Interviewer: A loop phenylalanine stands out at this site on the ferrous iron transporter FeoA-like domain-containing protein from Actinomycetaceae.

The target sequence is: MLLSQCPKRVRAKVAELDISEENLLRLHELGLRPGVNLHVVNRAAFGGVVVNIDGARVAVDRRSAHHINVEVIK

The starting antibody Fv is: VH: EVTLKESGPALVKPTQTLTLTCTFSGFSLSSDDISVGWIRQPPGKALEWLANIFEQDHKDYNPSLKNRLTISKDTSKNQVVLTMTNMDPVDTATYYCARADWSDMYVWGQGTMVTVSS VL: DIQMTQSPSSLSASVGDRVTITCLASEDIHKYLAWYQQKPGKAPKLLIYAASTLQSGVPSRFSGSGSGTDYTLTISSLQPEDFATYYCQQTFIAPPTFGGGTKVEIK

The predicted pose of the binder on its target:
């Protein structure tokens, strides 16, 4: 599913980021890499998502969240 | 350049439903690409956020007002519509629509003054 | 919800003065903060986004700084056109809350 569609408190693993090379480096620096576990903490103020990655809260912009695939972890 | 214009009644009676329309003019945009917020400001008072609607029809509402607010897009008319039920004199304000830019900031319309009185 | 405490609520200043306005967030907003200027009868105008990024066309006497919970708008040399009300807005977590505003008046 897309990260933008992931509900609050659902645990997921980052699968694929269909993101431009420029923005991909920024997201990687924030800890958003394939295989990383996260959960959605809240909706970001402008339509993105706030995720928790290893205890750190990271805001993912609206546009990027529509292009990041995640797999729900049961 | 995208411009936004609010329209709606200048005067509403208590208990009535207010309907406000935000119309886009910007010849390169479709309503599916537009994210819009509504903000109000009572005379002489601070800005109060009301609602946002985003590209995938995702909606956020001010929690204290969510039971009274509905936001929607009319893609055929390049419009975003806000309805607010059960209007009261304390809801007298200037109502703004604003484009929610992907840089996490608002670009504002002119605003429209709505007075709620009997 | 993230509360934004803006101070002062008003101030009086003269042309040429250095003006400092602060916003305190109830939790870390990671520099997701915008500053708006509003003149009477007009819509707010964006000055600064991402805490410190100056919007195109905004005079360089405006600057933003801060991190974590503490943020500042500075006008280095106040001009006659700068007498207005200023608002901060946190842009991190929904709902995108505003500060209470700071009215900058002529002394």
């Amino acid at each position: 599913m897309l990260l933008s569609q992931c509900p609050k408190r659902v645990r997921a693993k980052v699968a694929e980021l269909d993101i431009s090379e420029e923005n991909l480096l920024r997201l990687h620096e924030l800890g958003l890499r394939p295989g990383v576990n996260l959960h959605v903490v809240n909706r970001a103020a402008f339509g993105g998502v706030v995720v928790n990655i290893d205890g750190a809260r990271v805001a993912v912009d609206r546009r990027s969240a529509h292009h990041i695939n995640v797999e729900v972890i049961k | 350049e995208v411009t936004l214009k609010e329209s709606g009644p200048a005067l509403v009676k208590p208990t009535q439903t207010l309907t406000l329309t935000c119309t886009f003019s910007g010849f390169s945009l479709s309503s599916d690409d537009i994210s819009v917020g509504w903000i109000r400001q009572p005379p002489g008072k601070a800005l109060e956020w009301l609602a946002n609607i985003f590209e995938q029809d995702h909606k956020d509402y001010n929690p204290s007002l969510k039971n009274r607010l509905t936001i929607s897009k009319d893609t055929s008319k390049n419009q975003v519509v806000l309805t607010m039920t059960n209007m009261d004199p304390v809801d007298t304000a200037t109502y703004y629509c604003a484009r929610a830019d992907w840089s996490d900031m608002y670009v504002w319309g002119q605003g429209t003054m709505v007075t709620v009185s009997s | 919800d993230i509360q934004m405490t803006q101070s002062p609520s008003s101030l009086s200043a003269s042309v040429g003065d250095r003006v400092t306005i602060t916003c305190l967030a109830s939790e870390d907003i990671h520099k997701y903060l915008a500053w708006y200027q509003q003149k009477p009868g007009k819509a707010p105008k964006l000055l600064i986004y991402a805490a410190s990024t100056l919007q195109s066309g905004v005079p360089s006497r405006f600057s933003g700084s801060g991190s974590g919970t503490d943020y500042t708008l500075t006008i280095s040399s106040l001009q006659p056109e700068d007498f207005a009300t200023y608002y901060c807005q946190q842009t991190f977590i929904a709902p995108p809350t505003f500060g209470g505003g700071t009215k900058v008046e002529i002394k």

How do they meet?

Designer: The heavy and light chains both contact that phenylalanine, F46, while the target's R43, R57 and R62 offer positive charges. Numbering is sequential along each chain, and residues without a chain label are the target's. All structures and outcomes here are computed rather than measured, so real binding may differ.

Interviewer: Call the best design so far the template. What about W to L at heavy-chain position 102 with F to Y at light-chain position 92?

Designer: That candidate is predicted to bind worse. Heavy-chain W102 only grazes R62, while light-chain F92 rests against V50 and A59 and makes a backbone hydrogen bond with A45. Neither replacement can be placed reliably, so the cause is unclear.

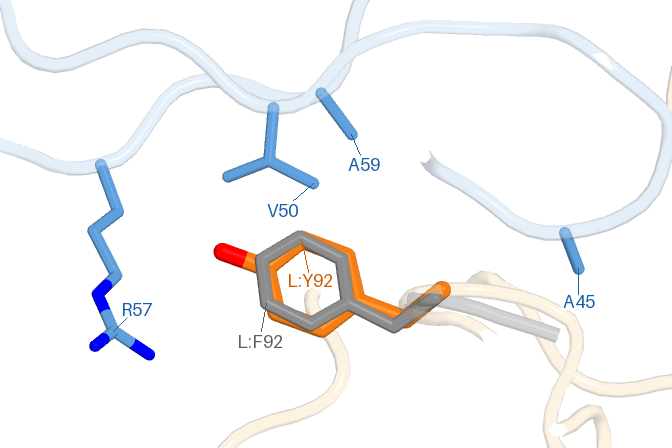
F to Y at light-chain position 92 beside A45, V50, R57 and A59, with the old side chain gray, the new orange and the target blue. Throughout, dashed lines are the polar contacts of just the one model drawn; the description keeps to bonds found in a majority of the models.

Interviewer: And D to S at heavy-chain position 60?

Designer: It underperforms in silico. The aspartate only brushes R43 and A44, and the serine's placement is uncertain. Losing a negative charge near R43 may be the cost.

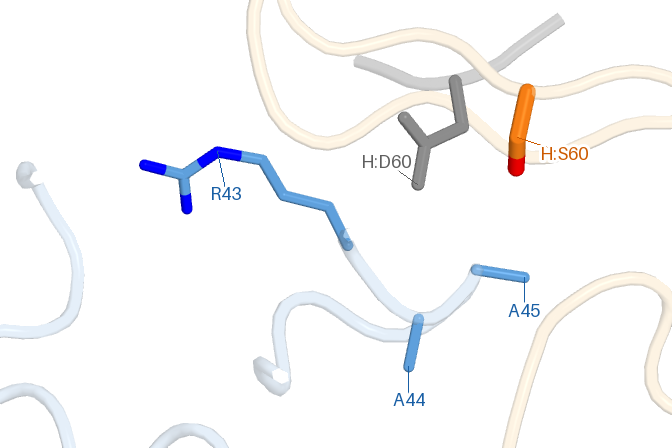
D to S at heavy-chain position 60, with R43, A44 and A45.

Interviewer: What does W to D at heavy-chain position 102 do?

Designer: The modelled interaction gets stronger, making this the template. Where tryptophan hardly reaches R62, aspartate forms salt bridges with R62 and R63. A carboxylate probably suits this positive patch better than a bulky ring.

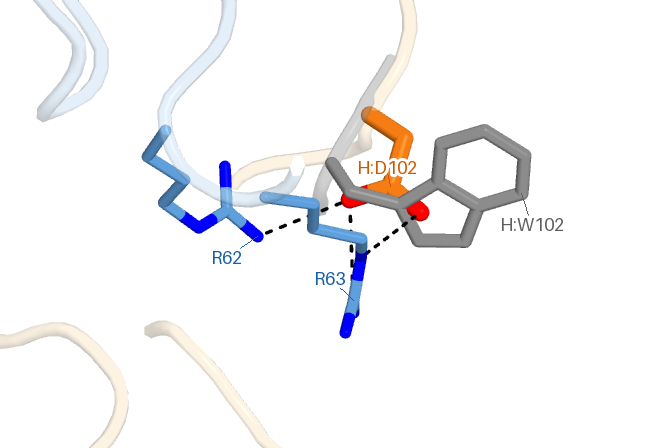
W to D at heavy-chain position 102, with R62 and R63.

Interviewer: How about D to K at heavy-chain position 104 with H to Q at light-chain position 30?

Designer: The pair is predicted to bind better, and both carry forward. Histidine skims R57, whereas glutamine lies against it and hydrogen-bonds to its backbone. The lysine touches F46 less than the aspartate does, and heavy-chain Y106 leaves that ring as heavy-chain M105 and light-chain P96 move in. Heavy-chain D102 loses R63 and sits near the like-charged D61. Neither mutation can take sole credit.

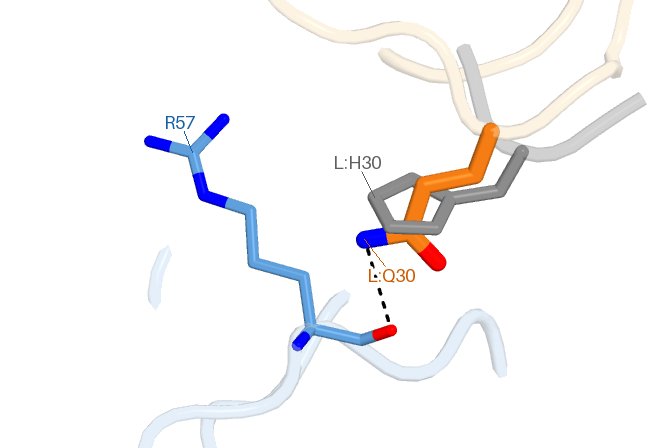
H to Q at light-chain position 30, with R57.

Interviewer: What follows from D to I at heavy-chain position 60?

Designer: The modelled interaction gets much weaker. In this template the aspartate forms a salt bridge with R43. Isoleucine cannot, and makes only glancing contact with A45, F46 and G47, apparently too little to compensate.

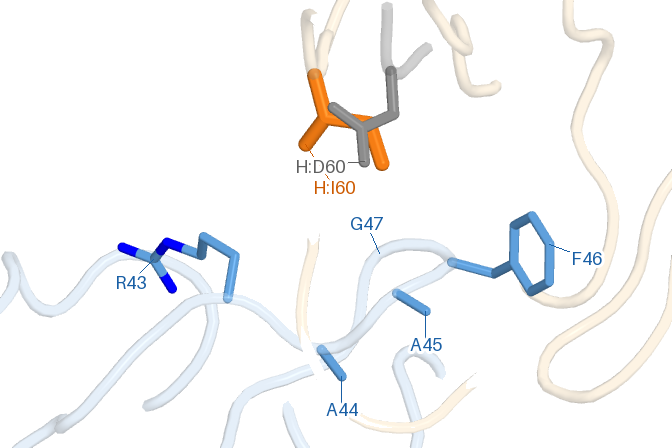
D to I at heavy-chain position 60, with R43 through G47.

Interviewer: And F to E at light-chain position 92?

Designer: It is predicted to bind far worse. The ring covers V50, R57 and A59, and a carboxylate is probably a poor match for that partly nonpolar surface, despite the arginine. The variant has no dependable pose to confirm this.

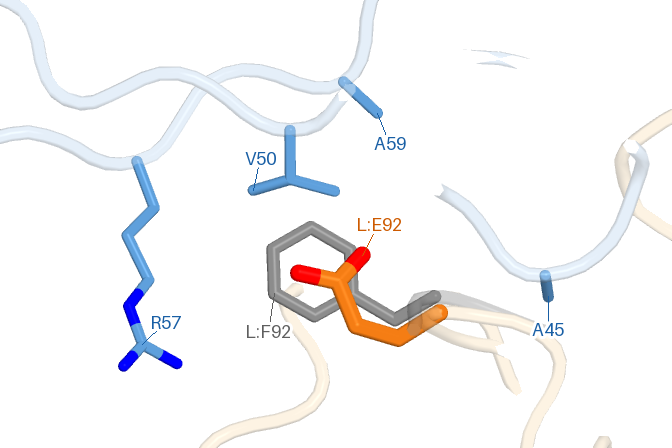
F to E at light-chain position 92, laid onto the template's pose beside A45, V50, R57 and A59.

Interviewer: What about A to I at heavy-chain position 100 with Y to F at light-chain position 32?

Designer: This candidate outperforms the template in silico and replaces it. Phenylalanine keeps tyrosine's packing against A59 without the hydroxyl. Isoleucine touches F46 less than alanine does, and light-chain Q30 loses its packing against R57. These contacts don't explain the gain.

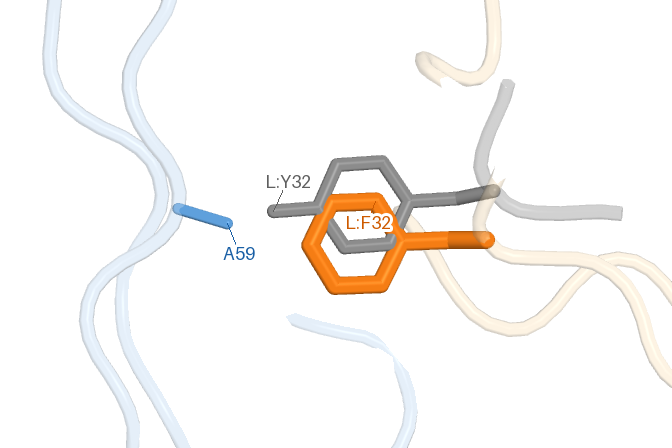
Y to F at light-chain position 32, with A59.

Interviewer: How does F to V at heavy-chain position 54 fare?

Designer: Predicted binding is about the same, so the template stays. Valine gives up most of the ring's contact with F46, G47 and R62, and R62 loses its salt bridges. Heavy-chain E55 pairs with R63 instead, and heavy-chain N52 hydrogen-bonds to the A45 backbone, which may offset the losses.

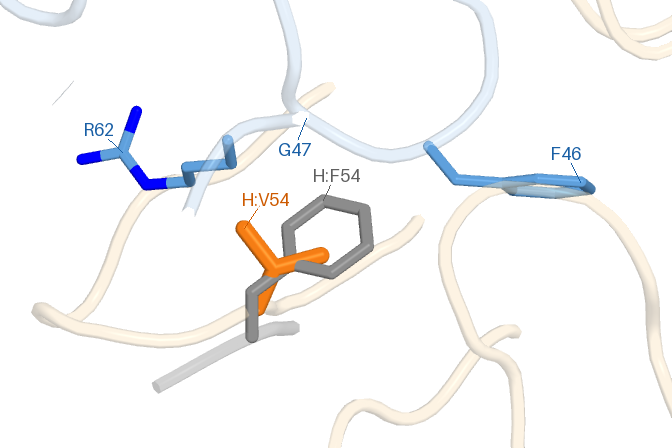
F to V at heavy-chain position 54, with F46, G47 and R62.

Interviewer: Suppose the heavy chain takes D to G at position 102 and K to R at position 104?

Designer: The modelled interaction gets weaker. Glycine cannot keep the aspartate's salt bridge with R62, while arginine, like lysine, scarcely meets F46. The lost charge pairing is a plausible cause, though it isn't isolated.

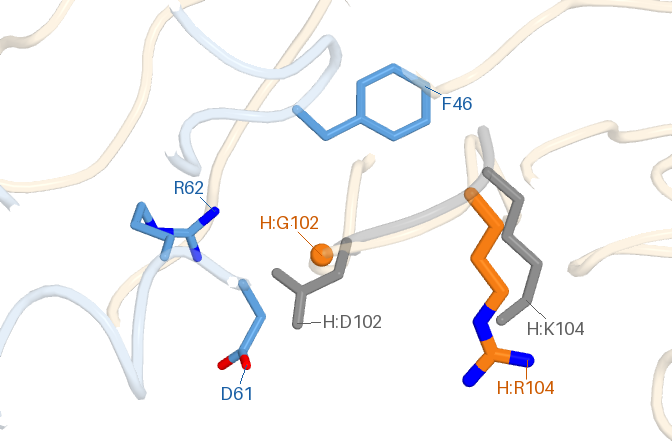
D to G at heavy-chain position 102 and K to R at heavy-chain position 104, with F46, D61 and R62.

Interviewer: And D to E at heavy-chain position 102 with Q to A at light-chain position 90?

Designer: Together they underperform badly in silico. The longer glutamate misses the R62 salt bridge and presses against D61, suggesting that reach matters as well as charge. Light-chain position 90 has little contact with A45 either way, but its mutation could still contribute.

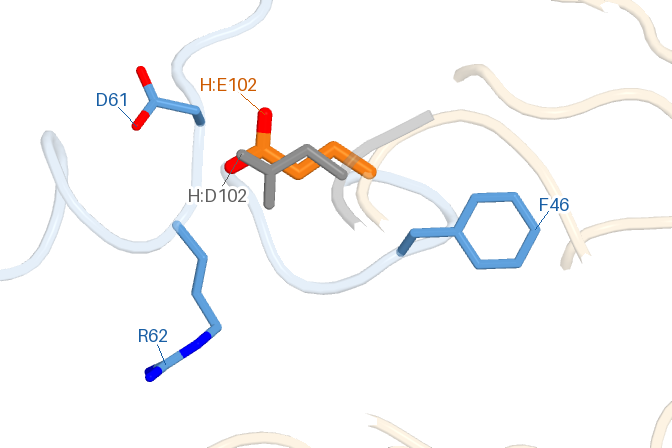
D to E at heavy-chain position 102, with F46, D61 and R62.

Interviewer: What about E to S at heavy-chain position 55 with T to S at light-chain position 91?

Designer: This candidate is predicted to bind worse. The glutamate's packing and salt bridge with R62 give way to a hydrogen bond, and heavy-chain D102 loses its bridge too. The light-chain serine keeps threonine's contact with F46, so the changes around R62 seem the likelier cause.

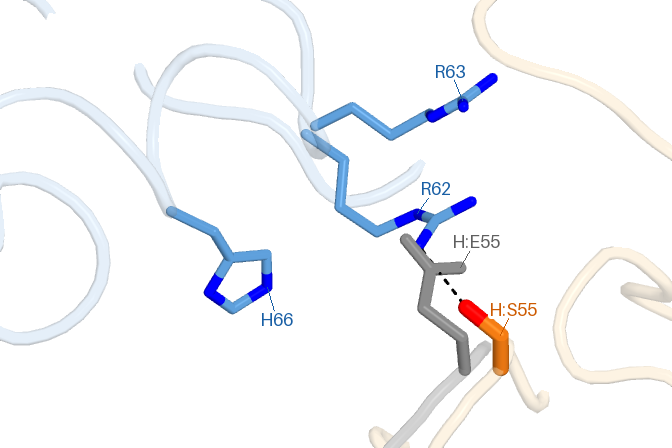
E to S at heavy-chain position 55, with R62, R63 and H66.

Interviewer: In the heavy chain, how do E to D at position 55 and K to I at position 104 fare?

Designer: The modelled interaction gets far weaker. The shorter acid retains the R62 salt bridge but loses the packing, and isoleucine stays as marginal to F46 as lysine. Such modest contact changes don't account for so large a drop.

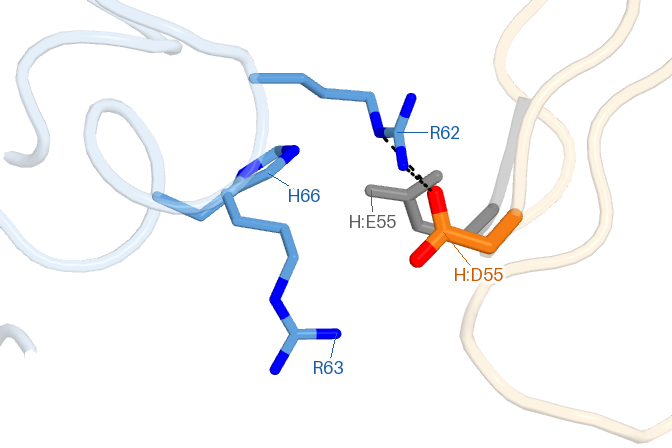
E to D at heavy-chain position 55, with R62, R63 and H66.

Interviewer: And E to S at heavy-chain position 55 with D to N at heavy-chain position 60?

Designer: That combination is predicted to bind much worse. Serine makes no lasting target contact, and R62 loses its salt bridges, though heavy-chain H58 hydrogen-bonds to it. Asparagine brushes F46 and G47 rather than R43 and A44. Removing acids beside an arginine-rich surface probably hurts.

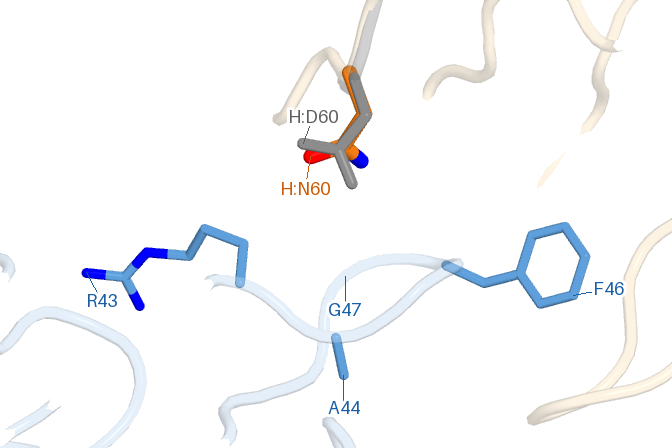
D to N at heavy-chain position 60, with R43, A44, F46 and G47.

Interviewer: What if the light chain takes I to P at position 93 and A to R at position 94?

Designer: It underperforms by a wide margin in silico. Proline keeps the N42 contact. Arginine keeps the backbone hydrogen bond with R43 and adds packing against A44 and A45, but brings positive charge close to R43. Light-chain E27 and Q30 also lose their bonds to R57. Repulsion and those losses may outweigh the added contact.

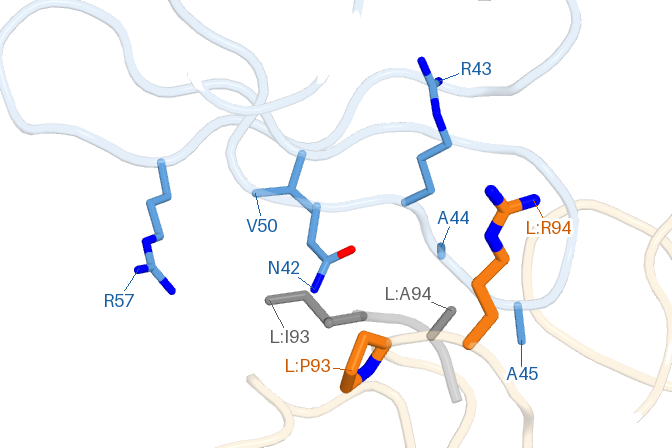
I to P at light-chain position 93 and A to R at light-chain position 94, with N42 through A45, V50 and R57.

Interviewer: How about S to Y at heavy-chain position 103 with F to L at light-chain position 92?

Designer: The modelled interaction weakens. Tyrosine, like serine, only skims F46. Leucine preserves the A45 backbone bond and V50 contact but no longer covers R57 and A59, suggesting that the broader ring fits better.

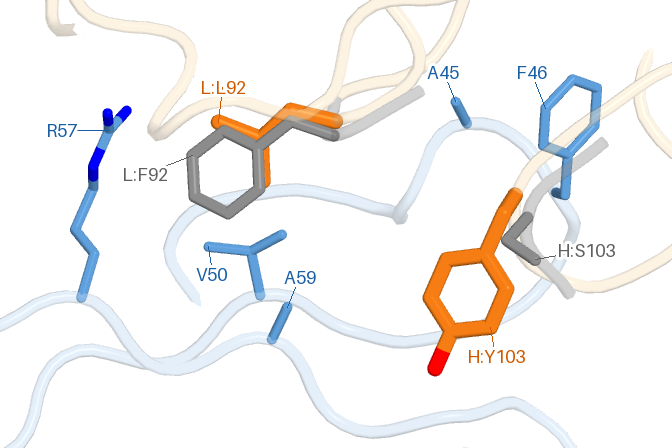
S to Y at heavy-chain position 103 and F to L at light-chain position 92, with A45, F46, V50, R57 and A59.

Interviewer: And F to W at heavy-chain position 54 with K to Q at heavy-chain position 104?

Designer: The pair is predicted to bind far worse. Tryptophan meets F46, G47 and R62 as phenylalanine does, and glutamine, like lysine, hardly reaches F46. Heavy-chain H58 shifts from G47 to H66, which might reflect crowding, but the contacts leave the cause open.

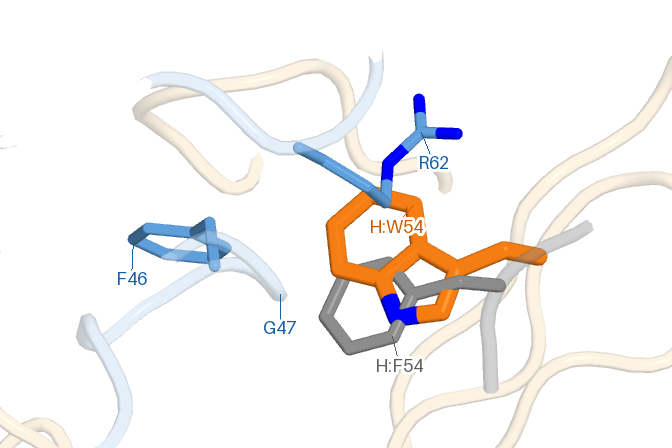
F to W at heavy-chain position 54, with F46, G47 and R62.

Interviewer: Which candidate ranks highest overall?

Designer: The one carrying heavy-chain I100, D102 and K104 with light-chain Q30 and F32. It is predicted to bind far better than the start, with a confidently modelled interface.

Its sequence is: VH: EVTLKESGPALVKPTQTLTLTCTFSGFSLSSDDISVGWIRQPPGKALEWLANIFEQDHKDYNPSLKNRLTISKDTSKNQVVLTMTNMDPVDTATYYCARIDDSKMYVWGQGTMVTVSS VL: DIQMTQSPSSLSASVGDRVTITCLASEDIQKFLAWYQQKPGKAPKLLIYAASTLQSGVPSRFSGSGSGTDYTLTISSLQPEDFATYYCQQTFIAPPTFGGGTKVEIK

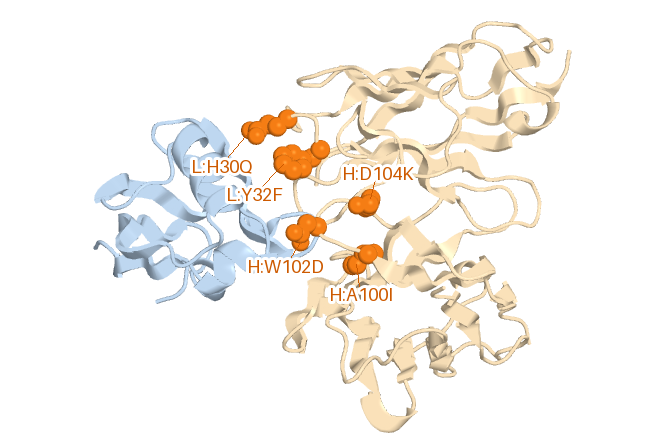
The final complex, with the target pale blue, the binder pale orange and side chains that differ from the start as orange spheres.

Interviewer: So what does this target want from a binder?

Designer: The predictions favor packing around F46, supplied by heavy-chain F54 and M105 and light-chain T91 and P96, although valine is tolerated at heavy-chain position 54. Along the target's strands, they favor light-chain F92 over V50, R57 and A59, with light-chain F92 and A94 making backbone hydrogen bonds to A45 and R43.

They also favor acids near the arginines: heavy-chain E55 and the short D102 at R62, heavy-chain D60 near R43, and light-chain E27 at R57. Of the retained mutations, only heavy-chain D102 is supported on its own. The predictions argue against removing those heavy-chain acids or putting an acid at light-chain position 92. More tentatively, because the evidence comes from paired mutations, they disfavor extending an acid toward D61 or placing a positive charge beside R43.